Q: The target is a cold shock domain-containing protein from Acidimicrobiia: MHLGRVTAFDGATGIGTVEDDRGAGFLFHCVEIADGTRAIEPGTDVVFDVLSKLGADEAVEIVKVHR

The starting nanobody, numbered sequentially like the target, is: QVKLEESGGGLVQAGGSLRLSCAASGRTFSDITLGWFRQTPGKERELVAAINRRGDSTHYADSVKGRFTISRDNAKSTVYLQMNSLKPEDTAVYYCAAFVPGDPNLYWGPGTQVTVSS

Predicted structure:
């Protein structure tokens, strides 16, 4: 499980990027946003898991963390 | 939709241990992601540890790795934070937090004070 921050989100494609607290970057699809909104602002803190695929790791089960 | 209640805080000397508990009610416990946050006055809440709904993936802040352990007992609807080798820097109010799938709200307990004296 990773702590990170959303760095980009394209509402037209539903694809975003998140960077964890070690500087590792992961792609994600908006369907992985666990609250069901399918939308997220860049700069939002999140916790997430990583699902390994052939040649790529993606962020899954993305939970928005509020302060 | 979810009610959280922390317990186990108190005063402890540096090098000591405490175990925090957070009892959850109002939703199926196995559906929720849980975390422990802490806050000192004048600072933002900081994530200390988190555990996924299955209990098979965890996260720890760098400042607590190797000293703190998060766990969950789904039969008791309870999440724990075992805090070992406590330092004065760990002094804070500790909050249990729950994230419910399909709900944009994060649910918080009222918090429990942990004070570590040197």
């Amino acid at each position: 499980m990773h702590l990170g921050r959303v760095t980009a989100f394209d509402g037209a494609t539903g694809i975003g990027t998140v960077e964890d607290d070690r500087g590792a970057g992961f792609l994600f699809h908006c369907v992985e946003i666990a609250d069901g909104t399918r939308a997220i602002e860049p700069g939002t803190d999140v916790v997430f898991d990583v699902l390994s695929k052939l040649g790529a790791d993606e962020a899954v089960e993305i939970v928005k963390v509020h302060r | 939709q979810v009610k959280l209640e922390e317990s186990g805080g108190g005063l402890v000397q540096a090098g000591g241990s405490l175990r925090l508990s957070c009892a959850a009610s109002g939703r199926t416990f196995s559906d929720i992601t849980l975390g422990w946050f802490r806050q000192t006055p004048g600072k933002e809440r900081e994530l200390v540890a988190a555990i996924n709904r299955r209990g098979d993936s965890t996260h720890y802040a760098d400042s607590v790795k190797g000293r703190f352990t998060i766990s969950r007992d789904n039969a008791k609807s309870t999440v724990y934070l075992q805090m070992n080798s406590l330092k004065p820097e760990d002094t804070a109010v500790y909050y249990c937090a729950a994230f419910v799938p399909g709900d944009p709200n994060l649910y918080w307990g009222p918090g429990t004070q942990v004070t570590v004296s040197s």

A: All structures and binding outcomes here are computed predictions, not experimental measurements.

Q: What does Thr33Ser + Asp56Gly + Phe99His do to the nanobody?

A: Phe99 in CDR3 rests against target Ala34, Asp35 and Val63. Thr33 in CDR1 grazes target Met1 and Val63, while Asp56 in CDR2 has no steady contact. The variant is predicted to bind more weakly. It has no reliable pose, possibly because histidine offers less hydrophobic surface, though the mutations cannot be separated.

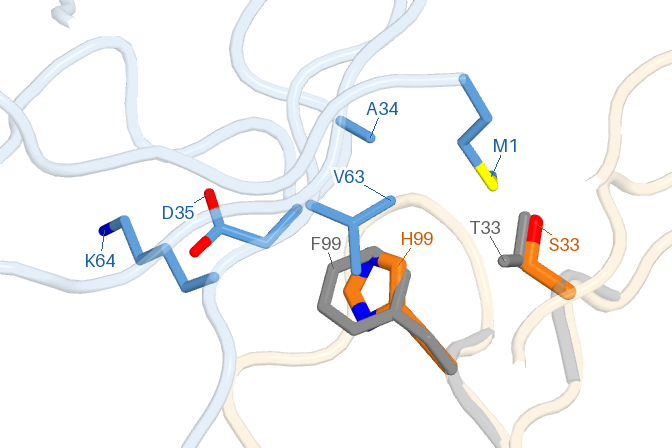
Phe99His and Thr33Ser overlaid on the earlier pose near target Ala34, Asp35 and Val63, with old side chains gray, new ones orange and target residues blue. These views use one predicted model apiece and draw its polar contacts as dashes; some don't hold up in repeat predictions, and the text doesn't count them.

Q: What about Ser57Ala?

A: Ser57 in CDR2 hydrogen-bonds to the target's Asp49 and Met1 backbone. The mutation is computed to be strongly unfavorable. No clear pose emerges; the hydroxyl may matter in this particular design.

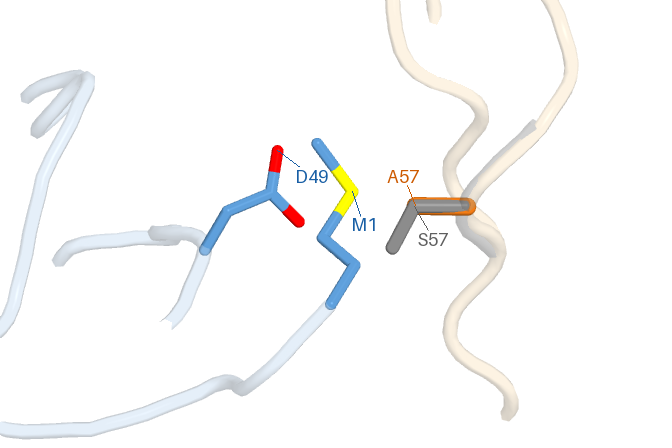
Ser57Ala overlaid on the earlier pose beside target Met1 and Asp49.

Q: And Ile51Val + Asn52Gly + Phe99Leu?

A: In CDR2, Ile51 brushes target Met1 and Asn52 hydrogen-bonds to target Asp49, while Phe99 packs as before. Predicted binding is weaker. The placement is uncertain, but losing the amide or the aromatic ring could be responsible.

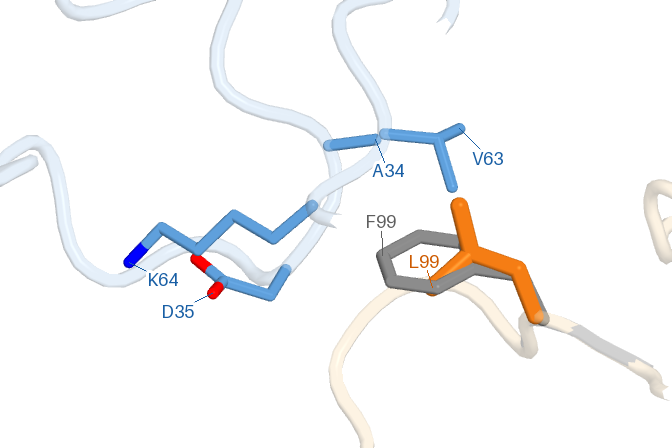
Phe99Leu overlaid on the earlier pose near target Ala34, Asp35 and Val63.

Q: How does Ile32Tyr + Gly102Glu + Asn105Asp fare?

A: Gly102 in CDR3 shares a backbone hydrogen bond with target Ala34; Ile32 in CDR1 and Asn105 in CDR3 lack steady contacts. This variant is predicted to bind much more tightly and becomes the best design so far. Glu102 keeps the bond, Tyr32 and Asp105 gain no lasting partners, and Thr33 now packs against target Val63. These small changes do not explain so large a gain.

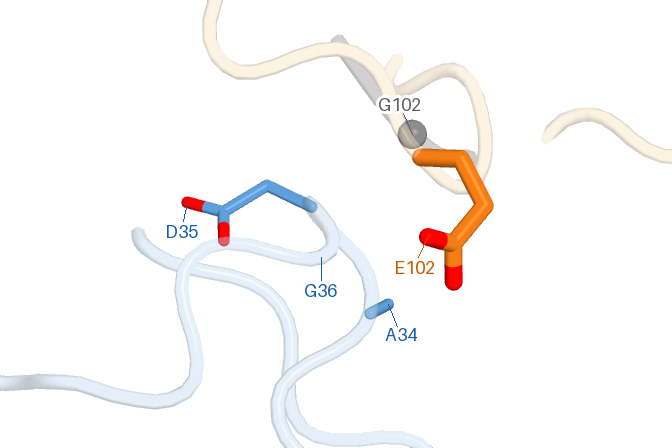
Gly102Glu beside target Ala34, Asp35 and Gly36.

Q: What happens on adding Ser57Arg + Leu106Gln?

A: Ser57 still bonds to target Met1 and Asp49, and Leu106 in CDR3 skims target Lys64 and His66. The pair is computed to be favorable and is carried forward. Arg57 trades serine's bonds for packing against target Asp49. Gln106 lies against target His66 and hydrogen-bonds to the backbone there and at Lys64, which leucine's side chain cannot do. That plausibly helps, though neither mutation is isolated.

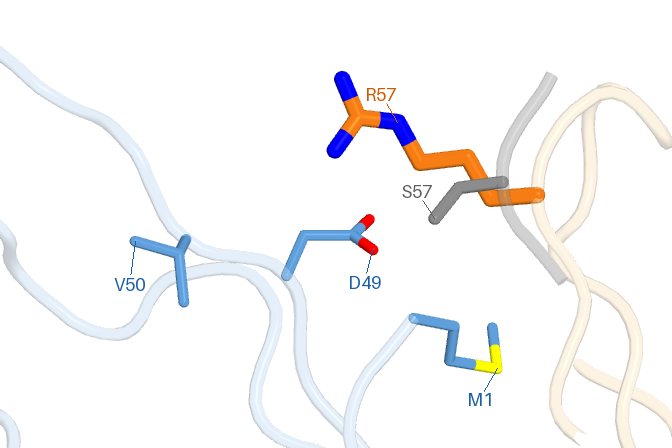
Ser57Arg near target Met1, Asp49 and Val50.

Q: What about Asp103Arg + Gln106Gly?

A: Asp103 in CDR3 pairs backbone to backbone with target Asp35, and Gln106 holds target Lys64 and His66. The variant is predicted to bind far more weakly. Its pose is unreliable; removing the amide or reversing the charge may unsettle the loop.

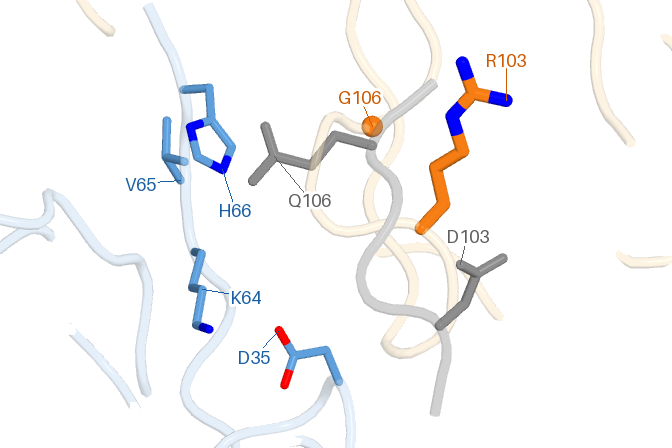
Gln106Gly and Asp103Arg with target Asp35, Lys64 and His66.

Q: And Asp103Lys + Pro104Leu?

A: Asp103 has that same backbone bond, and Pro104 lightly touches target Asp35 and Thr37. This is computed to be highly unfavorable. No dependable pose results, perhaps because the loop needs proline's rigidity or aspartate's charge.

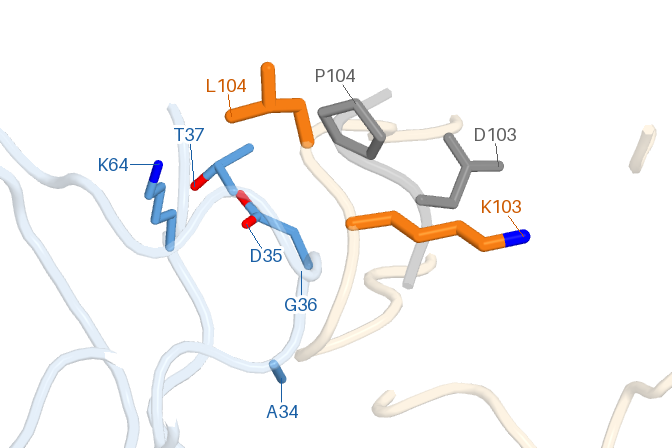
Pro104Leu and Asp103Lys overlaid on the earlier pose near target Asp35 and Thr37.

Q: What does Gln106Thr do alone?

A: Gln106 reaches the target backbone at Lys64 and His66. With threonine, predicted binding is much weaker. The pose is uncertain, but threonine, although polar, is probably too short to make those bonds.

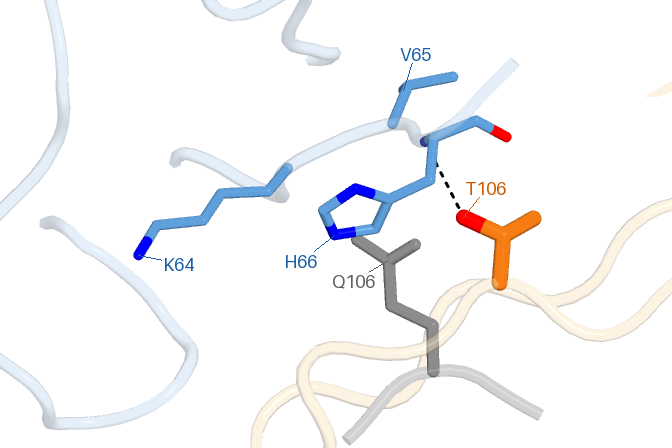
Gln106Thr beside target Lys64, Val65 and His66.

Q: And Thr33Ile?

A: Thr33 sits against target Val63. Isoleucine is computed to be very unfavorable. The binder has no settled placement, suggesting that extra bulk or the missing hydroxyl is costly even beside a hydrophobic partner.

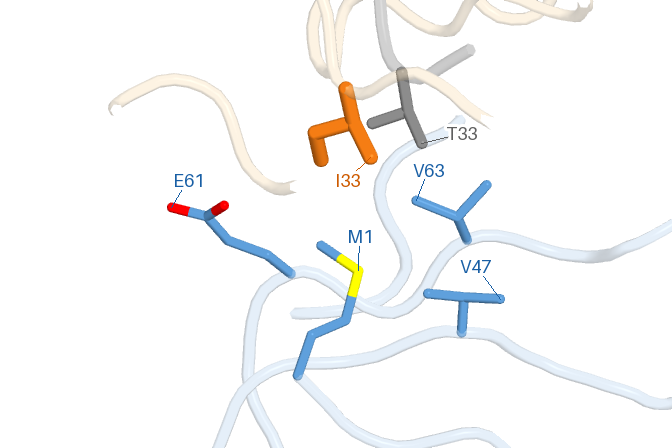
Thr33Ile among target Met1, Val47, Glu61 and Val63.

Q: How about Arg57Gly?

A: Arg57 leans on target Asp49. The variant is predicted to bind more tightly, making it the best design so far. Gly57 only grazes target Met1, but Asn52 regains its bond to target Asp49, and Pro104 packs against target Asp35. Glycine may give CDR2 room to settle, so serine's bonds appear dispensable here.

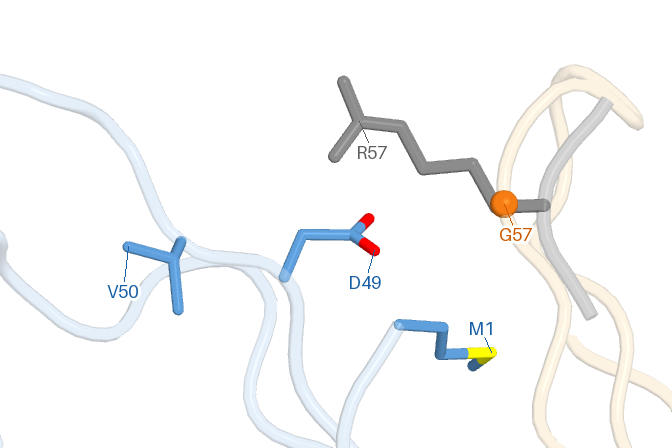
Arg57Gly near target Met1, Asp49 and Val50.

Q: What comes of Ala50Pro + Ile51Met + Arg54His?

A: In CDR2, Ala50 brushes target Met1 and Val47, Ile51 brushes that same methionine, and Arg54 forms salt bridges with target Asp49 and Glu61. The combination is computed to be unfavorable. Pro50 packs more closely and Met51 stays marginal, but His54 makes only a hydrogen bond to target Glu61. His59 gains a bond to target Asp21, while the binder loses Asp62's salt bridge to target Arg22, Pro104's packing and Gln106's bond to target His66. Mostly neutral histidine probably suits the acidic patch less well.

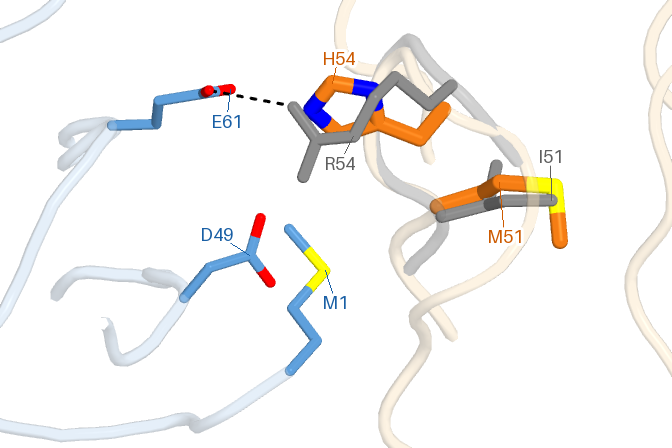
Arg54His and Ile51Met with target Met1, Asp49 and Glu61.

Q: And Thr33Asp + Thr58Val + Glu102Tyr?

A: Thr33 contacts target Val63, Thr58 in CDR2 skims target Met1, and Glu102 bonds to the target's Ala34 backbone. Binding is predicted to be far weaker. No trustworthy pose appears; placing a charge against valine is one possible cause.

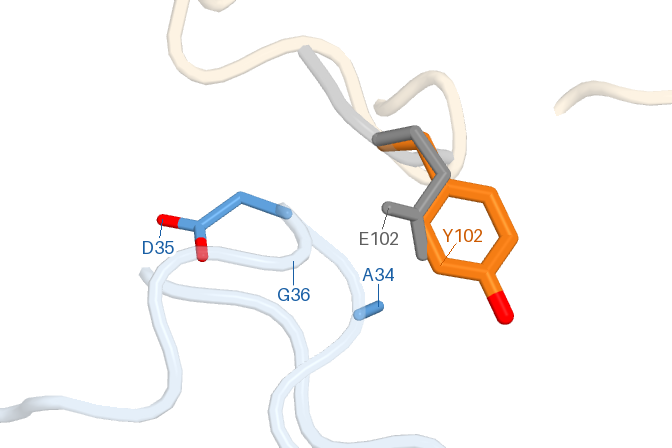
Glu102Tyr beside target Ala34, Asp35 and Gly36.

Q: What about Arg53Ile + Val100Gly + Gln106Lys?

A: Arg53 in CDR2 forms a salt bridge with target Glu61, Val100 in CDR3 has no steady partner, and Gln106 bonds to the target backbone. The set is computed to be strongly unfavorable. With the pose unresolved, losing these polar anchors is only a likely explanation.

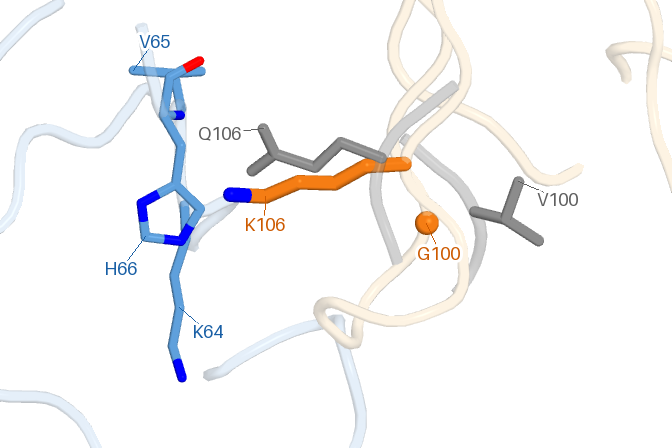
Gln106Lys and Val100Gly overlaid on the earlier pose near target Lys64 and His66.

Q: How does Ile51Leu + Pro101Val do?

A: Ile51 grazes target Met1, and Pro101 in CDR3 grazes target Ala34. The variant is predicted to bind more weakly. Both replacements keep those faint contacts, which leaves the result unexplained.

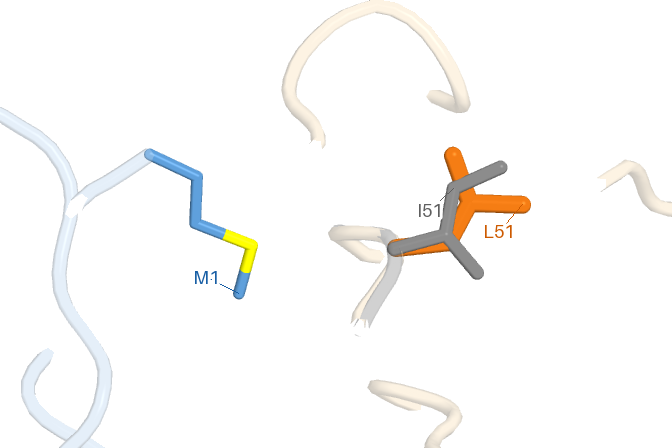
Ile51Leu beside target Met1.

Q: And Ile51Phe + Phe99Tyr + Pro101Val?

A: Ile51 and Pro101 make the same light contacts, while Phe99 now rests on target Val63 and Val65. Much weaker binding is predicted. There is no convincing pose; tyrosine's hydroxyl may suit the valines poorly, or Phe51 may crowd CDR2.

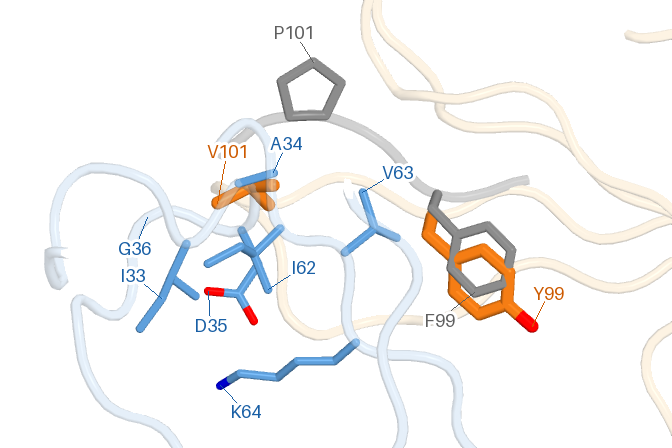
Phe99Tyr and Pro101Val overlaid on the earlier pose near target Ala34, Asp35 and Val63.

Q: What about Ala50Asp + Arg53Lys + Pro104Leu?

A: Ala50 skims target Met1 and Val47, Arg53 pairs with target Glu61, and Pro104 lies against target Asp35. This is computed to be very unfavorable. The pose is uncertain, but a charge near hydrophobic residues, lysine's shorter reach or a looser loop could each contribute.

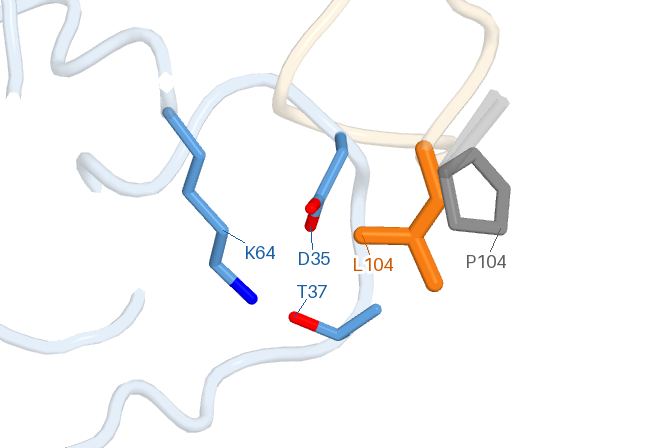
Pro104Leu overlaid on the earlier pose near target Asp35, Thr37 and Lys64.

Q: Which design is best overall?

A: The one carrying Ile32Tyr + Ser57Gly + Gly102Glu + Asn105Asp + Leu106Gln, which has a confidently modelled interface and is predicted to bind much more tightly than the start: QVKLEESGGGLVQAGGSLRLSCAASGRTFSDYTLGWFRQTPGKERELVAAINRRGDGTHYADSVKGRFTISRDNAKSTVYLQMNSLKPEDTAVYYCAAFVPEDPDQYWGPGTQVTVSS

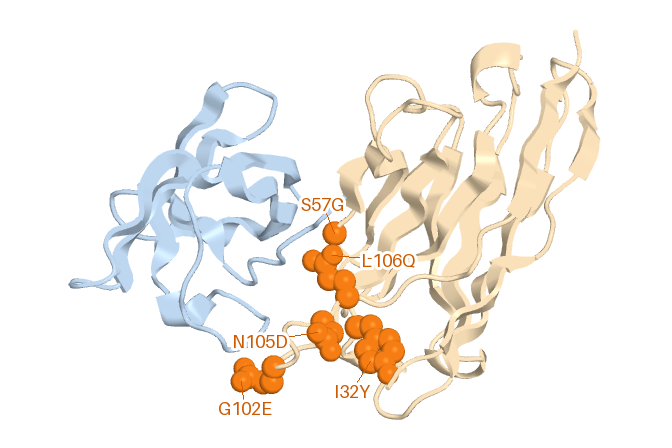
The final complex, with the target pale blue, the binder pale orange and side chains that differ from the start as orange spheres.

Q: What does this target want from a binder?

A: The predictions favor Arg53, Arg54 and polar Asn52 facing the target's acidic Asp49 and Glu61 patch, with glycine at binder position 57. Compact Thr33 and aromatic Phe37 and Phe99 cover target Val63 and Val65. Leu47 and His59 meet target Leu3, and Asp62 pairs with target Arg22. In CDR3, Glu102 and Asp103 make backbone bonds to target Ala34 and Asp35, Pro104 packs alongside, and Gln106's long amide reaches the backbone of target Lys64 and His66.

The predictions disfavor isoleucine at binder position 33, threonine at 106 and, in the starting design, alanine at 57. Less certainly, since these mutations come in combinations, they also argue against replacing the binder's Phe99, CDR2 arginines or CDR3 prolines, or putting a positive charge at its position 103.